A tyrosine lies on a helical face of this target, with aliphatic side chains beside it and glutamates close by. The target is a CZB domain-containing protein from Campylobacterales, and the sequence here may be just one domain of it.

Target: MSLAKLDHIIWKVNTYLSVIEGKEVFNFVDYHNCRLGKWYYEGDGKRGFSKVLSYKDLETPHSDVHNATKLIFDVLKSSPEDIKEIEKHLIAMEESSKKVFEVLDKILQEKDETLN

Starting minibinder: DSEVIDELIEIVEKFVNNEITLKELKLILKELEKRYGSPSKRAIKFISLIFKVFAKVYDFSDDDEKKVKKNLSLIFKKFKKSQ

In silico complex, binder last:
């Protein structure tokens, strides 16, 4: 769980850095194949948390974070000075990220309640 | 331009450390944008954009302000290393 949260923060930081520099500073990875995605679909997340009520709520906001970065990279390639388009996608990314953290916190709380 | 980048990092660190307010930070960034040429102007513009994004998404209550400052510290720490 903690490594998944850390990787999510690192993803956002690298997206903001790409915007500042005007070019992709890290390789895009779809939401199934990042560390959070692997945790969710293949790893300890699926094994330990798949029965938790809020577990299924993670997929959409998580995919939306990745999609926002993909759209930003498209803008950086075609129109790297298009501040309005970049702003739109950064807002979408940050709003979806806020939801990811809220869902991850709910998953942990619900797991803790079932163990007690 | 390393001088502009160092100045930007210093100003963001002052905001993170509660030495200046968000309003003061926005004014300083606007003034820097007028002072510097095209490549430095891009960096200043997109840093200002990051603050605008955070202001739009987060309520600057005490809890949200702490989250914003933590995220900004991480962004600028990595930005400094990439220089």

That tyrosine is target Y16, and the 83-residue binder meets the surface around it with its third and fourth helices. All structures and binding changes here are computed, and none has been checked by measurement. Each round mutates the best binder so far, called the template, and is judged against it.

## Round 1: L74→R

Binder L74, on helix 4, rests against target V13. What does L74→R do to binding?

Prediction: Nothing.

The arginine lies against target I9 instead, perhaps trading one modest contact for another. The template stays.

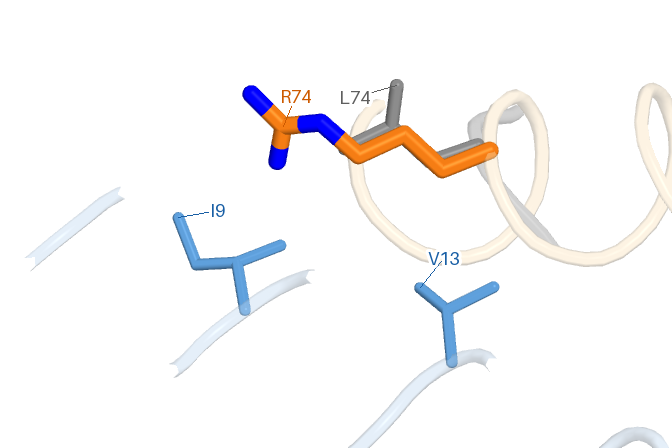
L74→R near target I9 and V13, with the old side chain gray, the new one orange and target residues blue. Throughout, dashed lines are the polar contacts of just the one model drawn; the text counts only contacts that most of the models share.

## Round 2: I50→L/V57→G

On helix 3, binder I50 packs against target Y16 and I20, and binder V57 against target I91, E94 and E95. True or false: I50→L/V57→G weakens binding.

Prediction: True, and by a lot.

The variant cannot be placed reliably on the target and is dropped. Leucine branches differently from isoleucine, while glycine removes a side chain and tends to loosen helices. Either could be responsible.

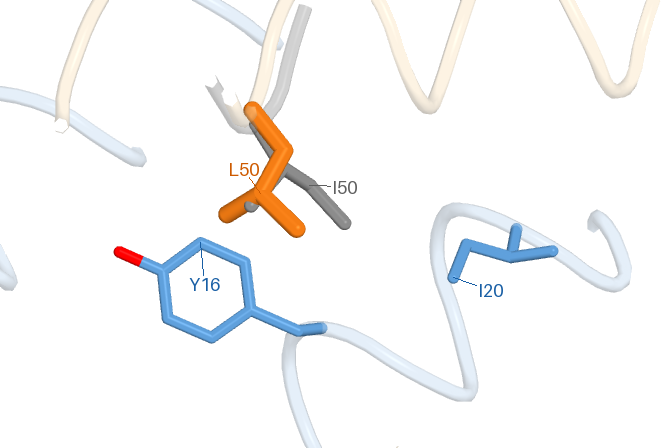
I50→L, overlaid on the template's pose, with target Y16 and I20.

## Round 3: K52→E

Binder K52 forms a salt bridge with target E87. How does K52→E affect the bound state?

Prediction: It is essentially unaltered.

The glutamate hardly reaches target E87, and binder K56 slips off target I91. The bridge apparently contributes little, as is common where water competes for the charges. The template is unchanged.

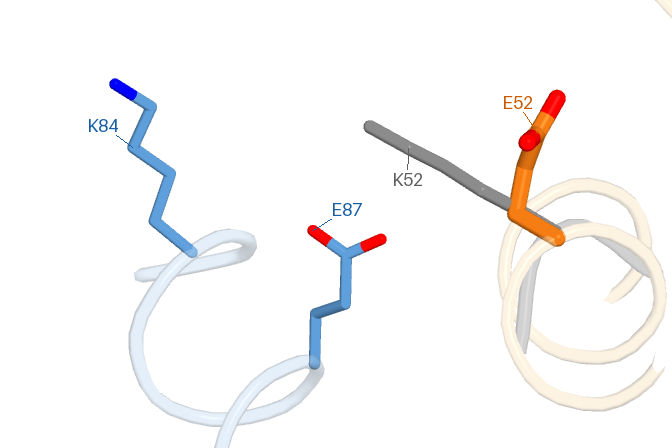
K52→E with target K84 and E87.

## Round 4: F46→M

Binder F46, on helix 3, sits among target V19, I83 and I86. What's the verdict on F46→M?

Prediction: Favourable, with better binding.

Methionine keeps target V19 and I86, and binder L49 now reaches I86 too, although binder K56 leaves target I91. A flexible chain may settle into this aliphatic patch more easily than a rigid ring. M46 joins the template.

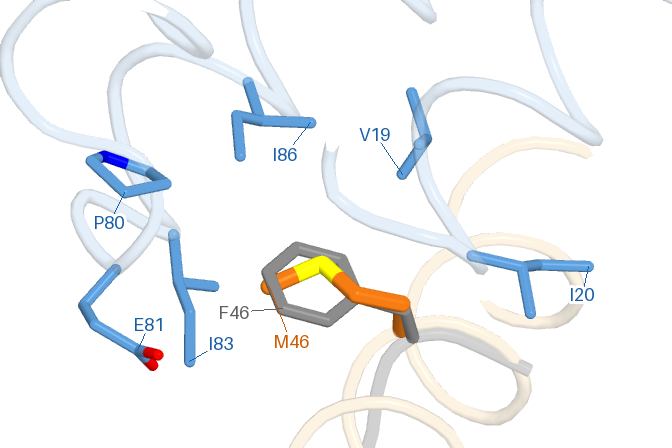
F46→M with target V19, I20, P80, E81, I83 and I86.

## Round 5: F79→Y/Q83→N

Binder F79 lies against target L17 and I20, while the binder's last residue, Q83, only grazes target E21. Does F79→Y/Q83→N strengthen the binder's hold?

Prediction: Yes, it does.

Tyrosine preserves the packing and extends it to target E21, which also takes a hydrogen bond from the asparagine. Polar groups seem to suit this border between greasy and charged surface, though neither mutation can be credited alone. Both enter the template.

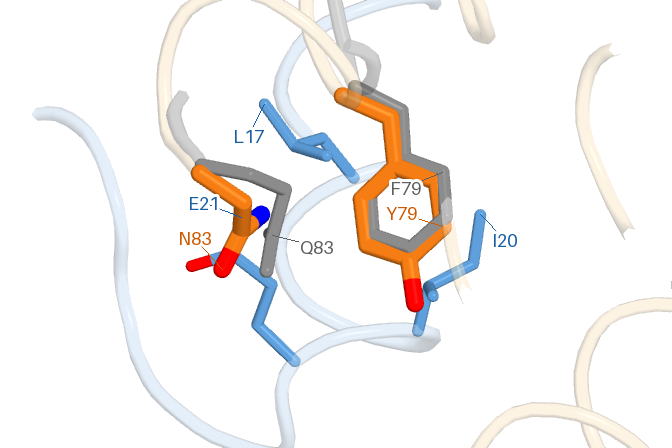
F79→Y/Q83→N with target L17, I20 and E21.

## Round 6: F54→M/K78→A

Binder F54 contacts target Y16 and E94. Binder K78 now rests on target L17 and hydrogen-bonds to target N14. Is F54→M/K78→A likely to harm binding?

Prediction: No, it is likely neutral.

Methionine takes over the ring's partners, while alanine gives up the hydrogen bond and only brushes target V13 and L17. Binder L74 and Y79 also lose some packing. The ring and the bond both look dispensable, unless opposing effects cancel. Neither mutation is kept.

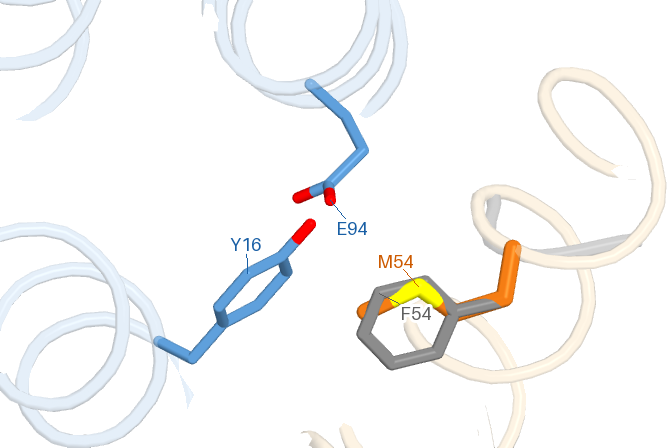
F54→M with target Y16 and E94.

## Round 7: N71→M

Binder N71, on helix 4, skims target I9, K12, V13 and E94. What verdict describes the effect of N71→M on binding?

Prediction: Improvement.

Methionine packs against target K12, V13 and Y16. A longer, nonpolar side chain probably fills space that asparagine leaves open beside the tyrosine. M71 is carried forward.

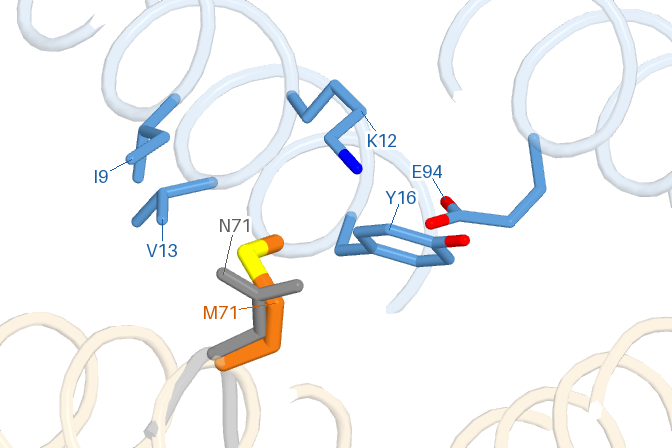
N71→M with target I9, K12, V13, Y16 and E94.

## Round 8: S2→K/I50→T

Binder S2, on helix 1, has no lasting contact with the target, and binder I50 sits on target Y16 and I20. True or false: S2→K/I50→T makes a weaker binder.

Prediction: True, a far weaker one.

No dependable bound arrangement emerges, and the template stands. Its location makes position 50 the likelier cause, but this pair cannot establish that.

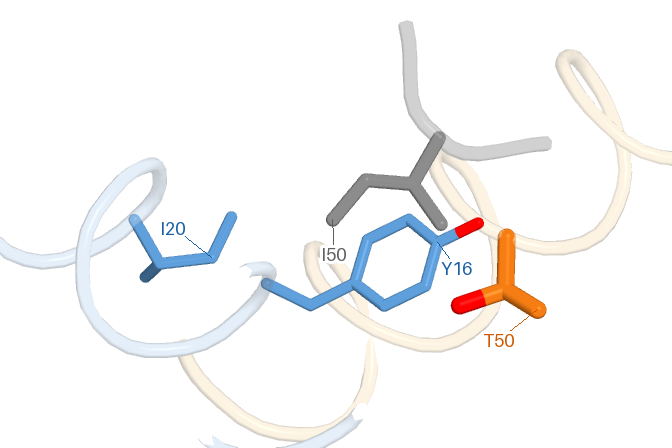
I50→T with target Y16 and I20.

## Round 9: F76→M

Binder F76 belongs to helix 4 but does not steadily touch the target. What is the impact of F76→M on the bound state?

Prediction: It stays much the same.

Methionine does not engage the target either, and binder K78 picks up target V13 to no clear benefit. The mutation is not retained.

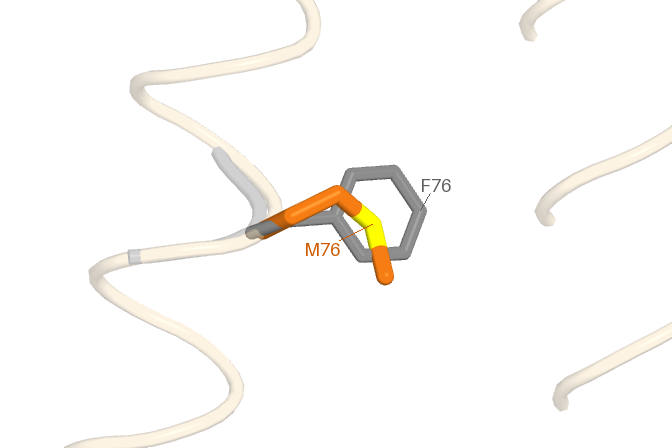
F76→M, with no target residue close enough to draw.

## Round 10: M46→L/V53→W

In the current template, binder M46 contacts target V19, I20, I83 and I86, and binder V53 contacts target L90 and I91. What's the verdict on M46→L/V53→W?

Prediction: Strongly unfavourable, with much weaker binding.

The model finds no convincing way to seat this variant. Tryptophan may be too large for the valine's space, or leucine may lack methionine's reach. Both are discarded.

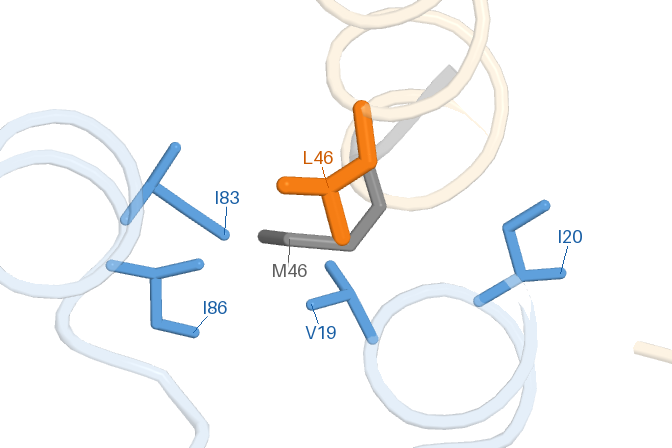
M46→L with target V19, I20, I83 and I86.

## Round 11: I50→T

Binder I50, lying against target Y16 and I20, now changes alone. Does I50→T tighten the binder's grip?

Prediction: No, binding gets far weaker.

Again there is no trustworthy pose, so this mutation is enough to account for round 8. Threonine shares isoleucine's branch point but is smaller and carries a hydroxyl, probably a poor match for this hydrophobic surface. I50 stays.

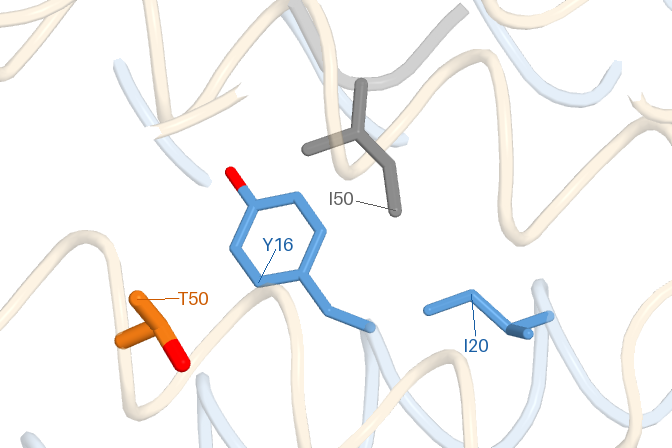
I50→T, overlaid on the template's pose, with target Y16 and I20.

## Round 12: L25→A

Binder L25, on helix 2, makes no regular contact with the target. Is L25→A likely to hurt binding?

Prediction: No, it probably makes little difference.

Alanine also stays clear of the target. Binder V57 and Y58 lose their packing on target K98, which suggests that contact is minor. The template keeps its leucine.

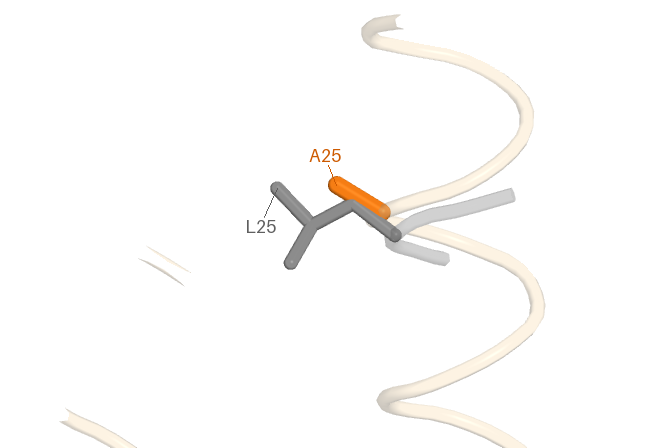
L25→A, with no target residue near enough to show.

## Round 13: L49→W

Binder L49, on helix 3, nestles against target I83, I86 and E87. Sum up the effect of L49→W on binding.

Prediction: Decline, and a steep one.

Tryptophan holds on to target I83 alone. Its broad ring probably cannot enter the space that leucine occupies, and it is rejected.

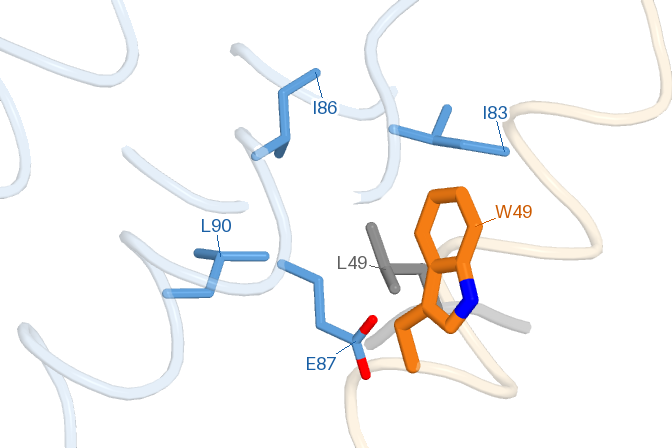
L49→W with target I83, I86, E87 and L90.

## Round 14: I47→A/I75→A

Binder I47 touches target I20, and binder I75 touches target V13 and Y16. True or false: I47→A/I75→A weakens binding.

Prediction: True, substantially so.

A47 scarcely reaches target I20, and A75 loses target Y16. Binder M71, L74 and K78 shed packing too, and new contacts from binder I5 and L49 do not compensate. Lost hydrophobic bulk is the likely cause, though each position's share is unknown. Both isoleucines remain.

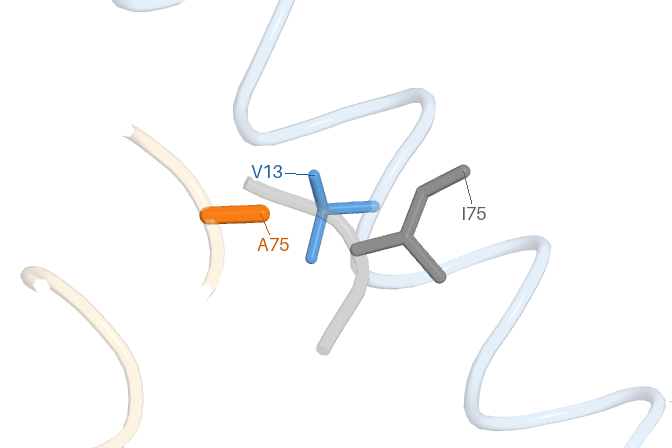
I75→A beside target V13, with the old binder overlaid on the new pose.

## Round 15: L49→F

Binder L49 again starts against target I83, I86 and E87. How would you characterise the bound state after L49→F?

Prediction: It is heavily destabilised.

Phenylalanine keeps target I83 and E87 but, like tryptophan, misses I86. This spot seems to suit a compact aliphatic side chain better than a ring, and leucine stays.

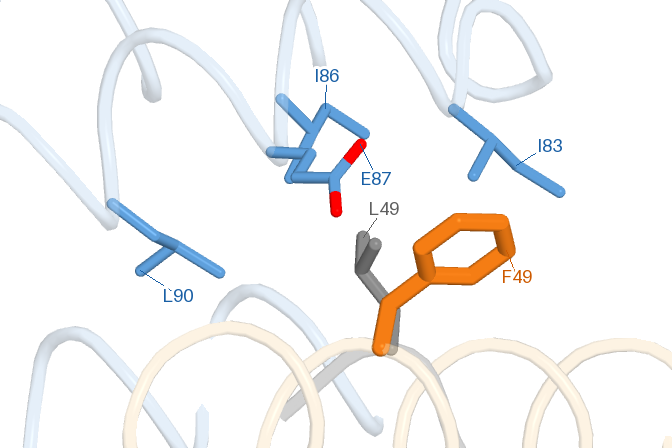
L49→F with target I83, I86, E87 and L90.

## Round 16: I50→F/F54→V

Binder I50 and F54 both lean on target Y16, with I50 also on target I20 and F54 on target E94. What's the verdict on I50→F/F54→V?

Prediction: Very unfavourable for binding.

F50 loses target I20, and V54 has no steady partner. Binder L49, V53 and K56 gain packing, but binder R42 loses its salt bridge to target E81 and binder M46 leaves target I86. Moving the bulk along the helix may shift how it sits. The mutations cannot be judged separately, and neither is adopted.

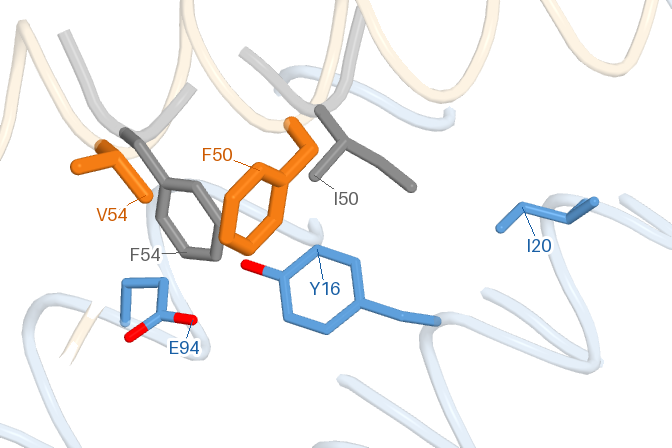
I50→F/F54→V with target Y16, I20 and E94.

## Round 17: R42→K

Binder R42, on helix 3, hydrogen-bonds to the backbone of target V19, I20 and P80 and forms a salt bridge with target E81. Does R42→K strengthen binding?

Prediction: No, it weakens it.

Lysine merely grazes target P80. Binder M46 and V57 lose some packing, while binder L49 gains target L90. Since the charge is unchanged, what probably matters is arginine's longer reach and its guanidinium group, which can serve several backbone carbonyls at once. R42 is retained.

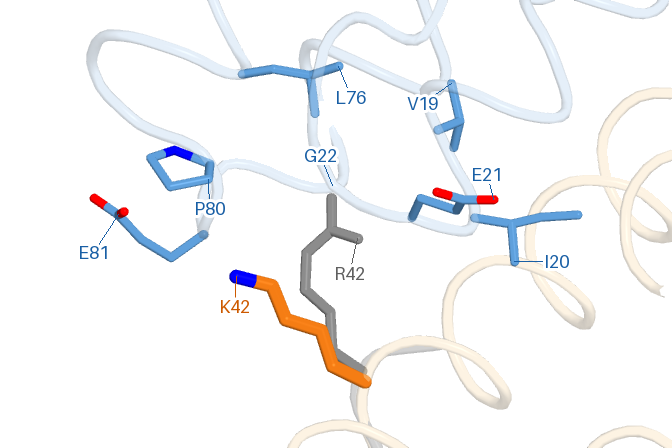
R42→K with target V19, I20, E21, G22, L76, P80 and E81.

## Round 18: I5→T

Binder I5, on helix 1, has no consistent target partner. Is I5→T likely to be harmful to binding?

Prediction: No, it looks neutral.

Threonine has no partner either, and small packing losses at binder M46, V57 and Y79 seem to cost little. The template holds.

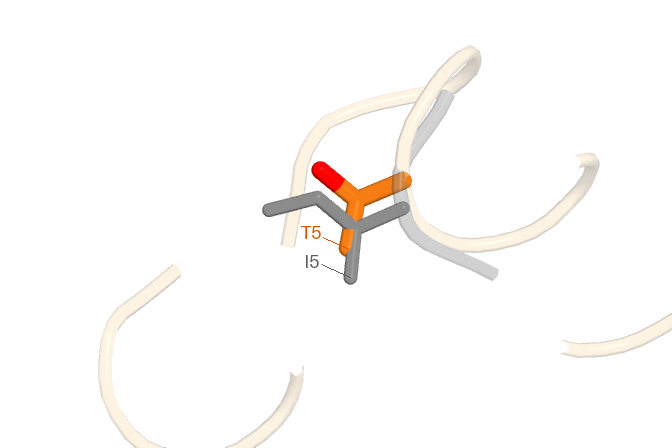
I5→T, with no target residue within drawing range.

## What this target wants

The best design carries F46→M/N71→M/F79→Y/Q83→N. It has a confidently modelled interface and is predicted to bind far better than the starting binder.

Final minibinder: DSEVIDELIEIVEKFVNNEITLKELKLILKELEKRYGSPSKRAIKMISLIFKVFAKVYDFSDDDEKKVKKMLSLIFKKYKKSN

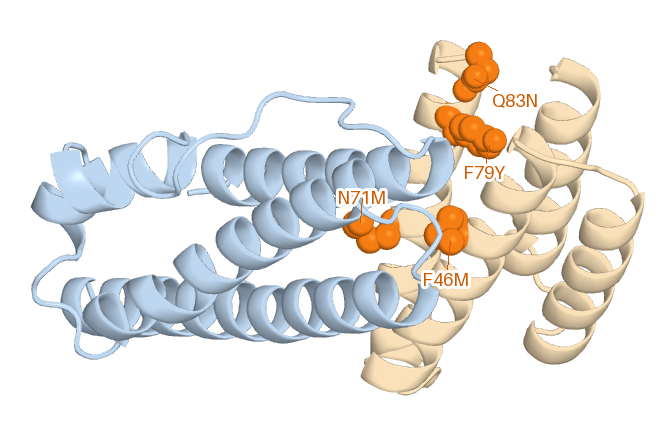
The final complex, with the target pale blue, the binder pale orange and side chains that differ from the start as orange spheres.

The predictions favour closely fitted, mostly aliphatic side chains at the centre. On the binder, that means isoleucine at 50 against target Y16 and I20, leucine at 49 against target I83 and I86, and methionine at 46 and 71. Binder I47, V53, V57 and I75 are best left alone, though they were changed only in pairs. Binder position 54 appears to accept phenylalanine or methionine.

Around that centre, the predictions favour binder R42 reaching the target backbone and E81, and binder Y79 and N83 together at target E21. Binder K52, L74 and K78 look more forgiving, and single mutations away from the interface bring no computed gain.

They argue against aromatic rings at binder position 49, a small polar residue at 50, lysine at 42, and trimming 47 and 75 to alanine together.